# Shaping a minibinder for a CarD-like protein

Target, a bacterial CarD-like/TRCF RNAP-interacting domain-containing protein: MSAEKFYDFIVGQKAVYPCHGVGTIENIEECSIGGAQQDFYVLKIHSTGAKVMVPTRAAKTVGLRSVISLPDVEKVFQILQSPSKKSTATWNRRFRALNDKLNTGDLVEIAEVLRDLSSLSSDKELSFGEKKMLERARNMLVSEISVARGEEKSVIEHELNHILFAI

Starting binder, 88 residues: PKYNFEYAENPEEAVEELFEGKSPEEAVKVYKEVVEDFLETKNKTYAMAALLAFNVAMEKAEKDPKLKKKVLKLYFEIDDEYEILKNQ

Here is the predicted structure of the unmutated complex.
Amino acid sequence: MSAEKFYDFIVGQKAVYPCHGVGTIENIEECSIGGAQQDFYVLKIHSTGAKVMVPTRAAKTVGLRSVISLPDVEKVFQILQSPSKKSTATWNRRFRALNDKLNTGDLVEIAEVLRDLSSLSSDKELSFGEKKMLERARNMLVSEISVARGEEKSVIEHELNHILFAI
Amino acid sequence: PKYNFEYAENPEEAVEELFEGKSPEEAVKVYKEVVEDFLETKNKTYAMAALLAFNVAMEKAEKDPKLKKKVLKLYFEIDDEYEILKNQ
Repeated sequence: MSAEKFYDFIVGQKAVYPCHGVGTIENIEECSIGGAQQDFYVLKIHSTGAKVMVPTRAAKTVGLRSVISLPDVEKVFQILQSPSKKSTATWNRRFRALNDKLNTGDLVEIAEVLRDLSSLSSDKELSFGEKKMLERARNMLVSEISVARGEEKSVIEHELNHILFAI
Repeated sequence: PKYNFEYAENPEEAVEELFEGKSPEEAVKVYKEVVEDFLETKNKTYAMAALLAFNVAMEKAEKDPKLKKKVLKLYFEIDDEYEILKNQ
């Protein structure tokens, strides 16, 4: 009945898109086909300048979300300092589980991956796939936390290295 | 499913590779195939792949309003599936 529309994100808001990182919602565009109407966020990705259309109805399903809050950044750093979890699963199952965590786009999950792989790297040489996961996890954390705190990526990277290796 | 996204290290790259060298008309066909895979699998991995494919297809069809309309029509056929998956 009402013509009013509710959107989880507003124009001007910074948001995080799992495959693309941090962007800004520049517009909400309306598209119509055969009398049906769908709205799309137009997200400008900070790292590439690319514009990405995300259907407003699909946004939560594909993991579009707000930039992490400062209190939640503290939780991420607490996870990084917590003991690594050991698994009895086979290497292939463990590798798949880590990759699934990265693909959630959730920084708590990603911090667990970074913590666990960093701990493993202290004991032995990581496989090529594990090295790529480590780098991906690090980049995702650094990029989003940098935006959340308004600090240079190098500052965040130094802080992570201190926690993970210079203890 | 025609395409395997379950083990892709980088889902964005995996989807973009499907569109390399494709004409706008071919890109719409590729998107349709990914939509069909999503309808078969109905999981978040393929939901994300379908959205990534949507954006590549829309970009390739940018200058052809008729093809853009076809891409949008394909999205409209699957939009409800995203709502269903939201709670899983």

Binder helix 4 lies along the target's Ile33, Gln38, Phe40, Arg57 and Thr61. Helix 3 covers target Pro55 and Val62, while helix 1 meets target Cys19 and His20. All structures and binding outcomes here are computed, not measured.

Swaps are always in the binder. Each variant is compared with the parent sequence, meaning the best design so far.

## The helical face

Q: True or false: the L51I, Y82M variant is predicted to bind less tightly than the parent sequence.

A: False; it is predicted to bind more tightly, and both swaps carry forward. In helix 3, Ile51 keeps leucine's packing on target Pro55 and Val62 but leaves Tyr17. In helix 4, Met82 retains target Ala58 and a backbone hydrogen bond to Thr61, giving up tyrosine's packing on Thr61 and Val62. These losses do not explain the gain.

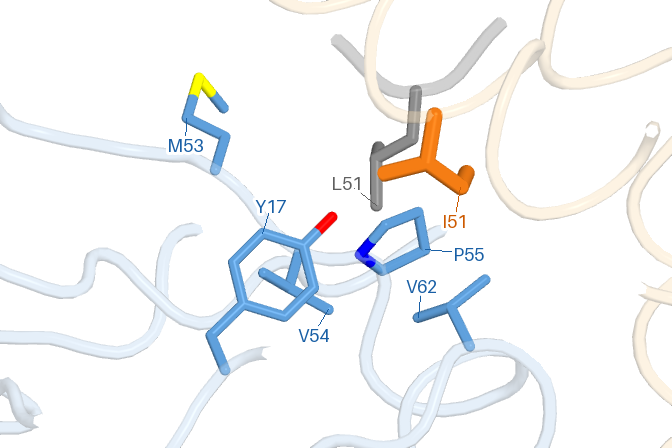
L51I near target Tyr17, Pro55 and Val62, with the old side chain gray, the new orange and target residues blue. Throughout, dashed lines are the polar contacts of just the one model drawn; the text follows the consensus of the predictions, so the two can differ.

Q: Do E12K and M48Q make a better or a worse binder?

A: A better one, by prediction, and both join the parent sequence. In helix 1, Lys12 still rests against target Cys19 and His20, without glutamate's hydrogen bond to His20. Gln48 only grazes target Pro18, where methionine packed. Binder Pro11 now reaches target Cys19, which may help, but neither swap can be credited alone.

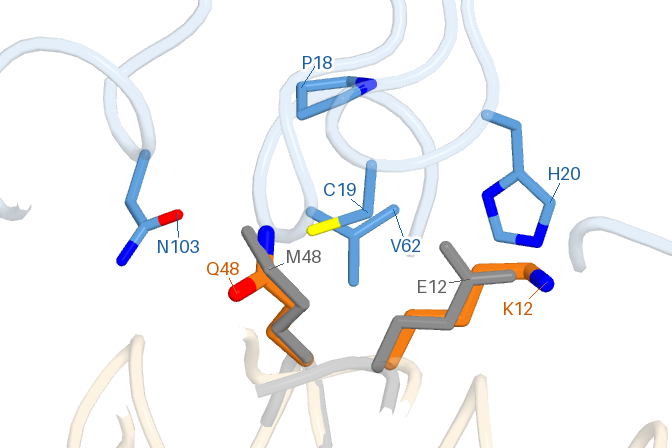
E12K and M48Q beside target Pro18, Cys19, His20 and Val62.

Q: Does the F76Y, K86I variant outperform the parent sequence?

A: No, it is predicted to fall far short, with no reliable placement on the target. In the parent, Phe76 nestles among target Ser32, Ile33, Ala36, Gln37 and Gln38, while Lys86 lies against target Lys60. A hydroxyl may crowd the first site, or a branched hydrocarbon may suit the second poorly.

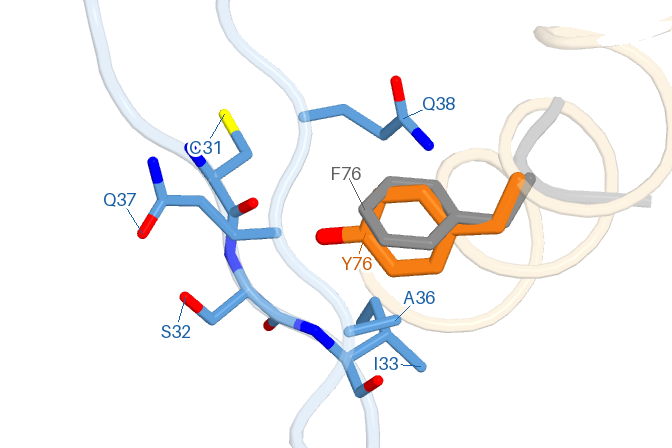
F76Y, overlaid on the parent's pose, near target Ile33, Ala36 and Gln38.

Q: Is Y7R with Y75N worth synthesizing for tighter binding?

A: Probably not; predicted binding looks unchanged, so the parent stays. Loop residue 7 trades packing on target Arg96 for a potentially repulsive positive charge beside it. Asn75 exchanges tyrosine's packing on target Phe40 and Pro55 for a hydrogen bond to Gln38. Gains and losses may cancel.

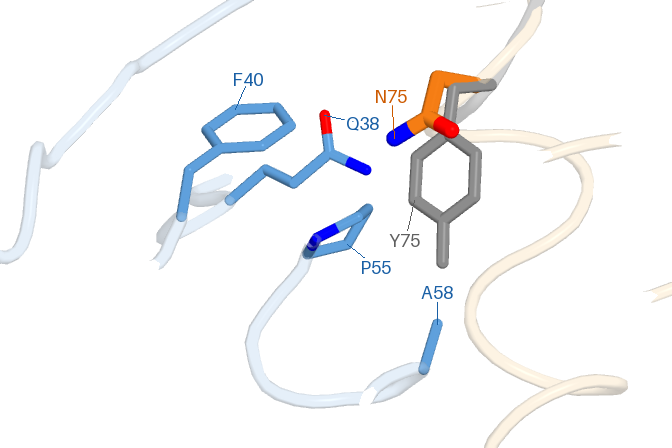
Y75N near target Gln38, Phe40 and Pro55.

Q: How would K44R and L52F change engagement with the target?

A: Modelled engagement stays about the same, and neither is kept. Both helix 3 positions previously just brushed the target. Arg44 now hydrogen-bonds to the target's Thr61 backbone, and Phe52 lies against its Tyr17, Cys19 and His20. Binder Pro11 loses target Cys19, perhaps offsetting these additions.

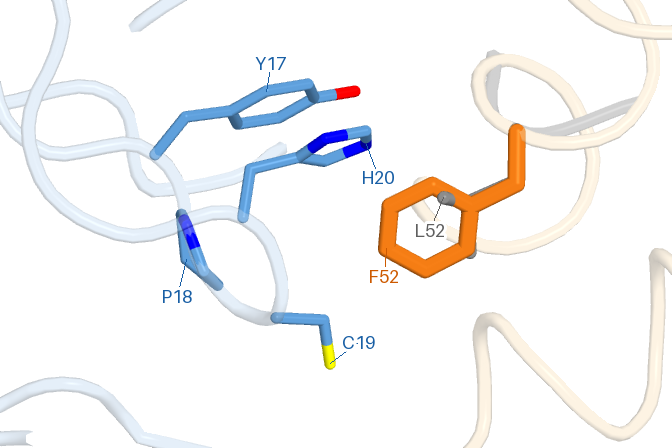
L52F beside target Tyr17, Cys19 and His20.

## The N-terminal loop and helix 4

Q: True or false: E9F with E83Y weakens predicted binding.

A: False; it strengthens it, and both enter the parent sequence. Glu9 already touched target Phe95 and made a backbone hydrogen bond to Asn99. Phe9 adds packing on target Arg96 and Asn99, plus a backbone bond to Asn103. Its ring plausibly seats the loop against this target helix. Tyr83, like the glutamate before it, leans on target Arg57.

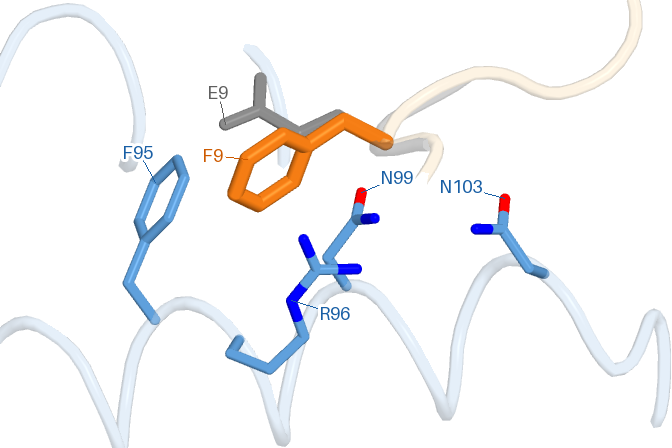
E9F against target Phe95, Arg96, Asn99 and Asn103.

Q: Would you judge P11E with Y83Q a better or a worse binder?

A: Worse, as modelled, so it is dropped. Pro11 sat against target Cys19 and Asn103, whereas Glu11 finds no lasting partner. Gln83 stays on target Arg57 and adds a hydrogen bond to its backbone. Losing proline's compact, rigid ring seems the likelier cost.

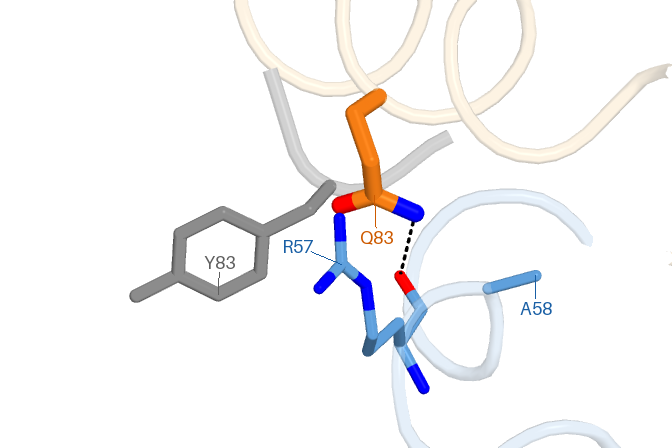
Y83Q near target Arg57 and Ala58.

Q: Does K73L with M82Q outperform the parent sequence?

A: No, it is predicted to do far worse and has no dependable pose. The parent's Lys73 rests on target Ile33, and Met82 on target Ala58. A polar amide may be a poor partner for alanine's methyl group, though Leu73 could also be responsible.

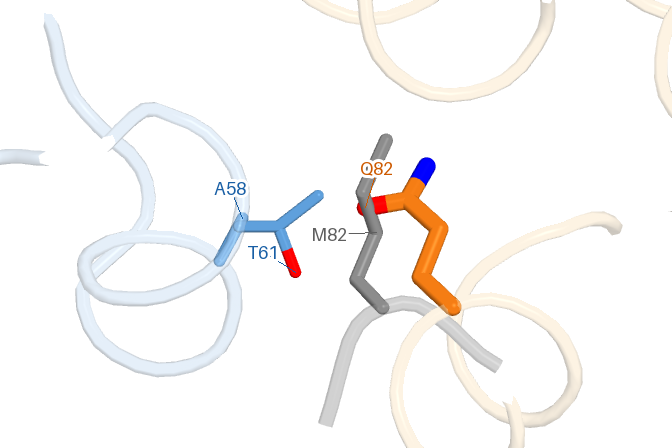
M82Q near target Ala58 and Thr61.

Q: If the goal is tighter binding, is A8T with M82H worth making?

A: No, it is expected to bind far worse, and its placement is uncertain. The parent's Ala8 merely skims target Arg96, Asn99 and Asn103. Histidine replaces Met82's flexible, nonpolar contact with target Ala58, again suggesting sensitivity there.

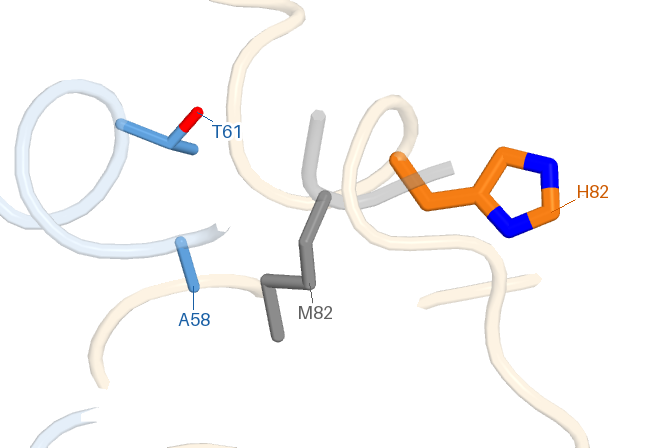
M82H, overlaid on the parent's pose, near target Ala58 and Thr61.

Q: What do D79A and Y83E do to engagement?

A: They leave predicted engagement about level, and the parent stands. Ala79 still touches target Gln38 but loses aspartate's hydrogen bond to it and salt bridge to Arg57. Glu83 forms its own salt bridge with target Arg57, where tyrosine only packed, so one acid may stand in for another.

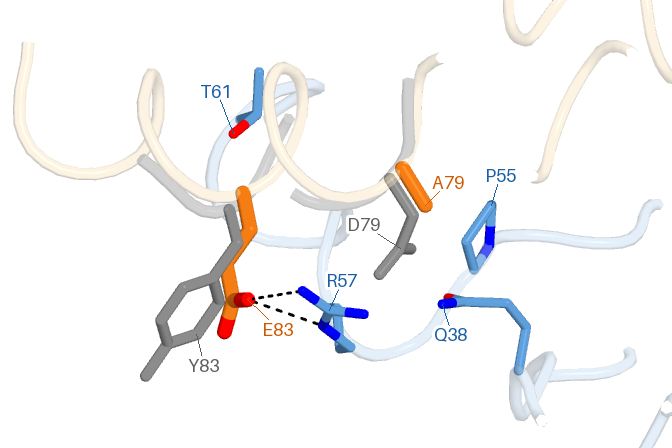
D79A and Y83E around target Gln38 and Arg57.

Q: True or false: A8T with K69R is predicted to bind less tightly than the parent sequence.

A: True, and it is set aside. Thr8 gains a backbone hydrogen bond to target Asn99, but binder Tyr7 loses one to target Arg96. Arg69 meets target Ile33 as lysine did. The contacts offer no clear cause. Since Thr8 permits a pose here, His82 becomes the stronger suspect in the earlier A8T variant.

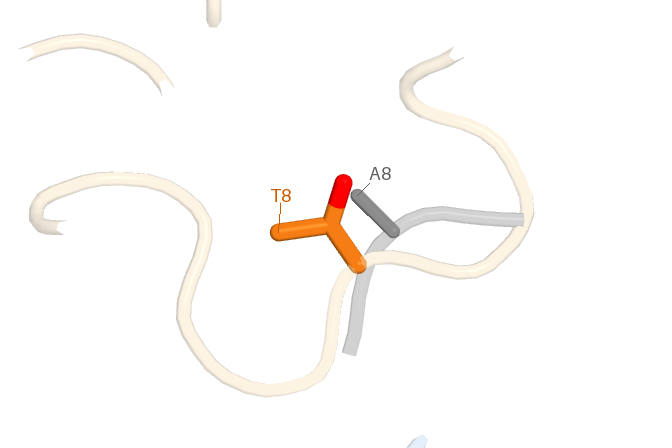
A8T, with no target residue close enough to be drawn.

## Around target Cys19, Thr61 and Phe95

Q: Do Q48W and M82G make the binder better or worse?

A: Far worse, by prediction. Gln48 touched target Val62, whereas Trp48 spreads across target Tyr17 through His20 and hydrogen-bonds to the Pro18 backbone. Gly82 loses methionine's hold on target Ala58 and Thr61, and other helix 4 contacts vanish too. Glycine may loosen that helix, or tryptophan may shift the binder.

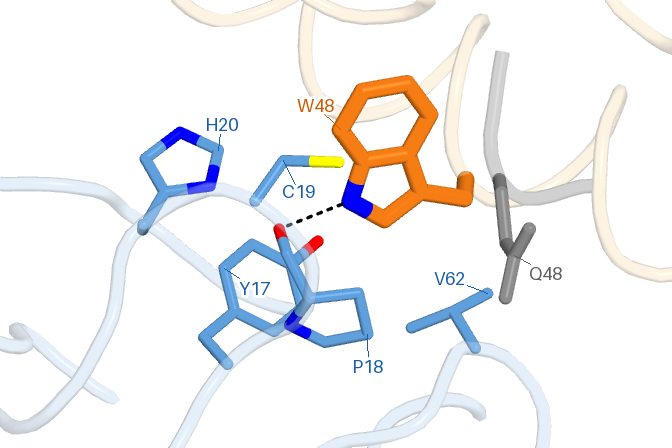
Q48W beside target Tyr17, Pro18, Cys19, His20 and Val62.

Q: Does F9E with D79A outperform the parent sequence?

A: No, it underperforms in the prediction. Glu9 only brushes the target's Phe95 patch, losing phenylalanine's packing and the backbone bonds to Asn99 and Asn103. Ala79 again gives up the salt bridge to target Arg57, now without Glu83 to compensate. Either loss could matter.

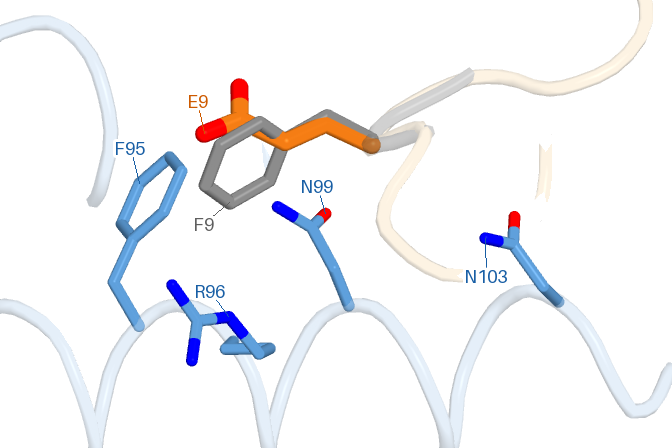
F9E near target Phe95, Arg96, Asn99 and Asn103.

Q: Is L52E with K86F worth synthesizing?

A: No, predicted binding is far worse, and no trustworthy pose emerges. Glu52 puts a charge where leucine lightly met target Tyr17 and His20. Phe86 replaces the lysine beside target Lys60 and Thr61. Both hydrophobic replacements at 86 accompany a lost pose, though neither is tested alone.

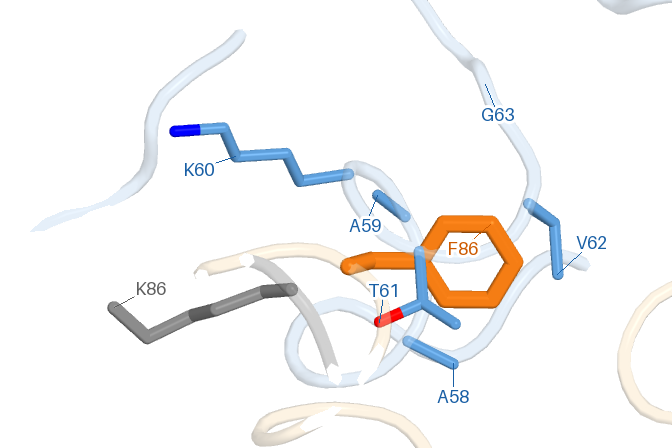
K86F, overlaid on the parent's pose, near target Lys60 and Thr61.

Q: How would K12H and D80L alter engagement?

A: They weaken modelled engagement greatly, so the parent stays. His12 hydrogen-bonds to target His20 but leaves Cys19, which lysine touched. Leu80 cannot replace aspartate's salt bridge to target Arg57, and binder Asp79 loses packing there too. Disturbing this charged patch is a plausible cause.

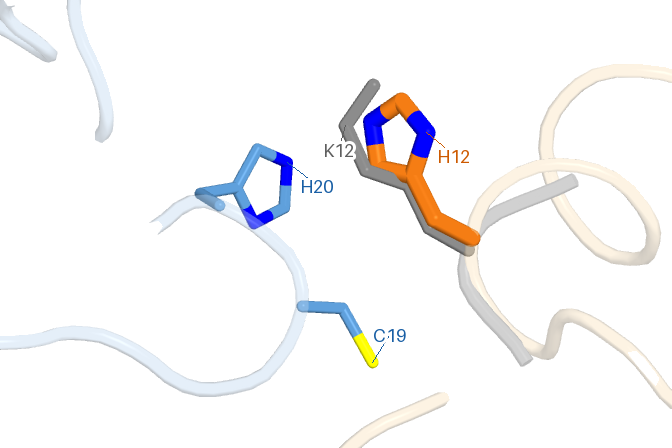
K12H beside target Cys19 and His20.

## The whole interface

The best design carries E9F, E12K, M48Q, L51I, Y82M and E83Y. It is predicted to bind far better than the start, with a confidently modelled interface.

Final sequence: PKYNFEYAFNPKEAVEELFEGKSPEEAVKVYKEVVEDFLETKNKTYAQAAILAFNVAMEKAEKDPKLKKKVLKLYFEIDDEMYILKNQ

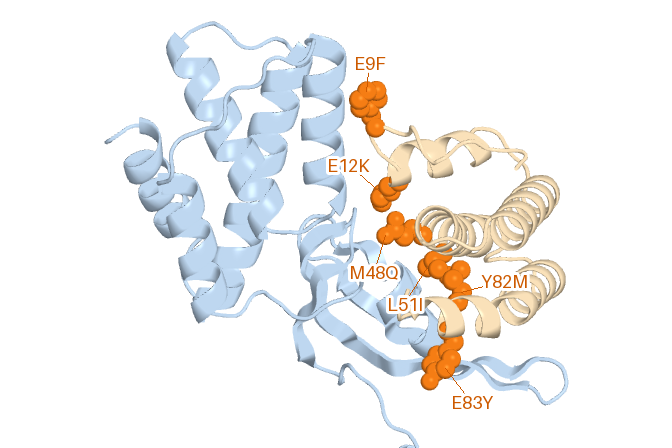
The final complex, target pale blue and binder pale orange, with side chains that differ from the start as orange spheres.

Because swaps come in pairs, individual preferences remain inferences. The predictions favor an aromatic ring at binder position 9 against target Phe95 and Arg96, with Pro11 beside target Cys19. They also favor nonpolar packing by binder Ile51 on target Pro55 and Val62, Phe76 near target Ile33, and Met82 on target Ala58.

Target Arg57 appears to want nearby acids, Asp80 along with Asp79 or Glu83. Binder Asn55 keeps its hydrogen bond to the target's Met53 backbone in the final design and is untested. The predictions argue against glutamine, histidine or glycine at 82, hydrophobic replacements for Lys86, and trading away helix 4's hold for extra contacts around target His20.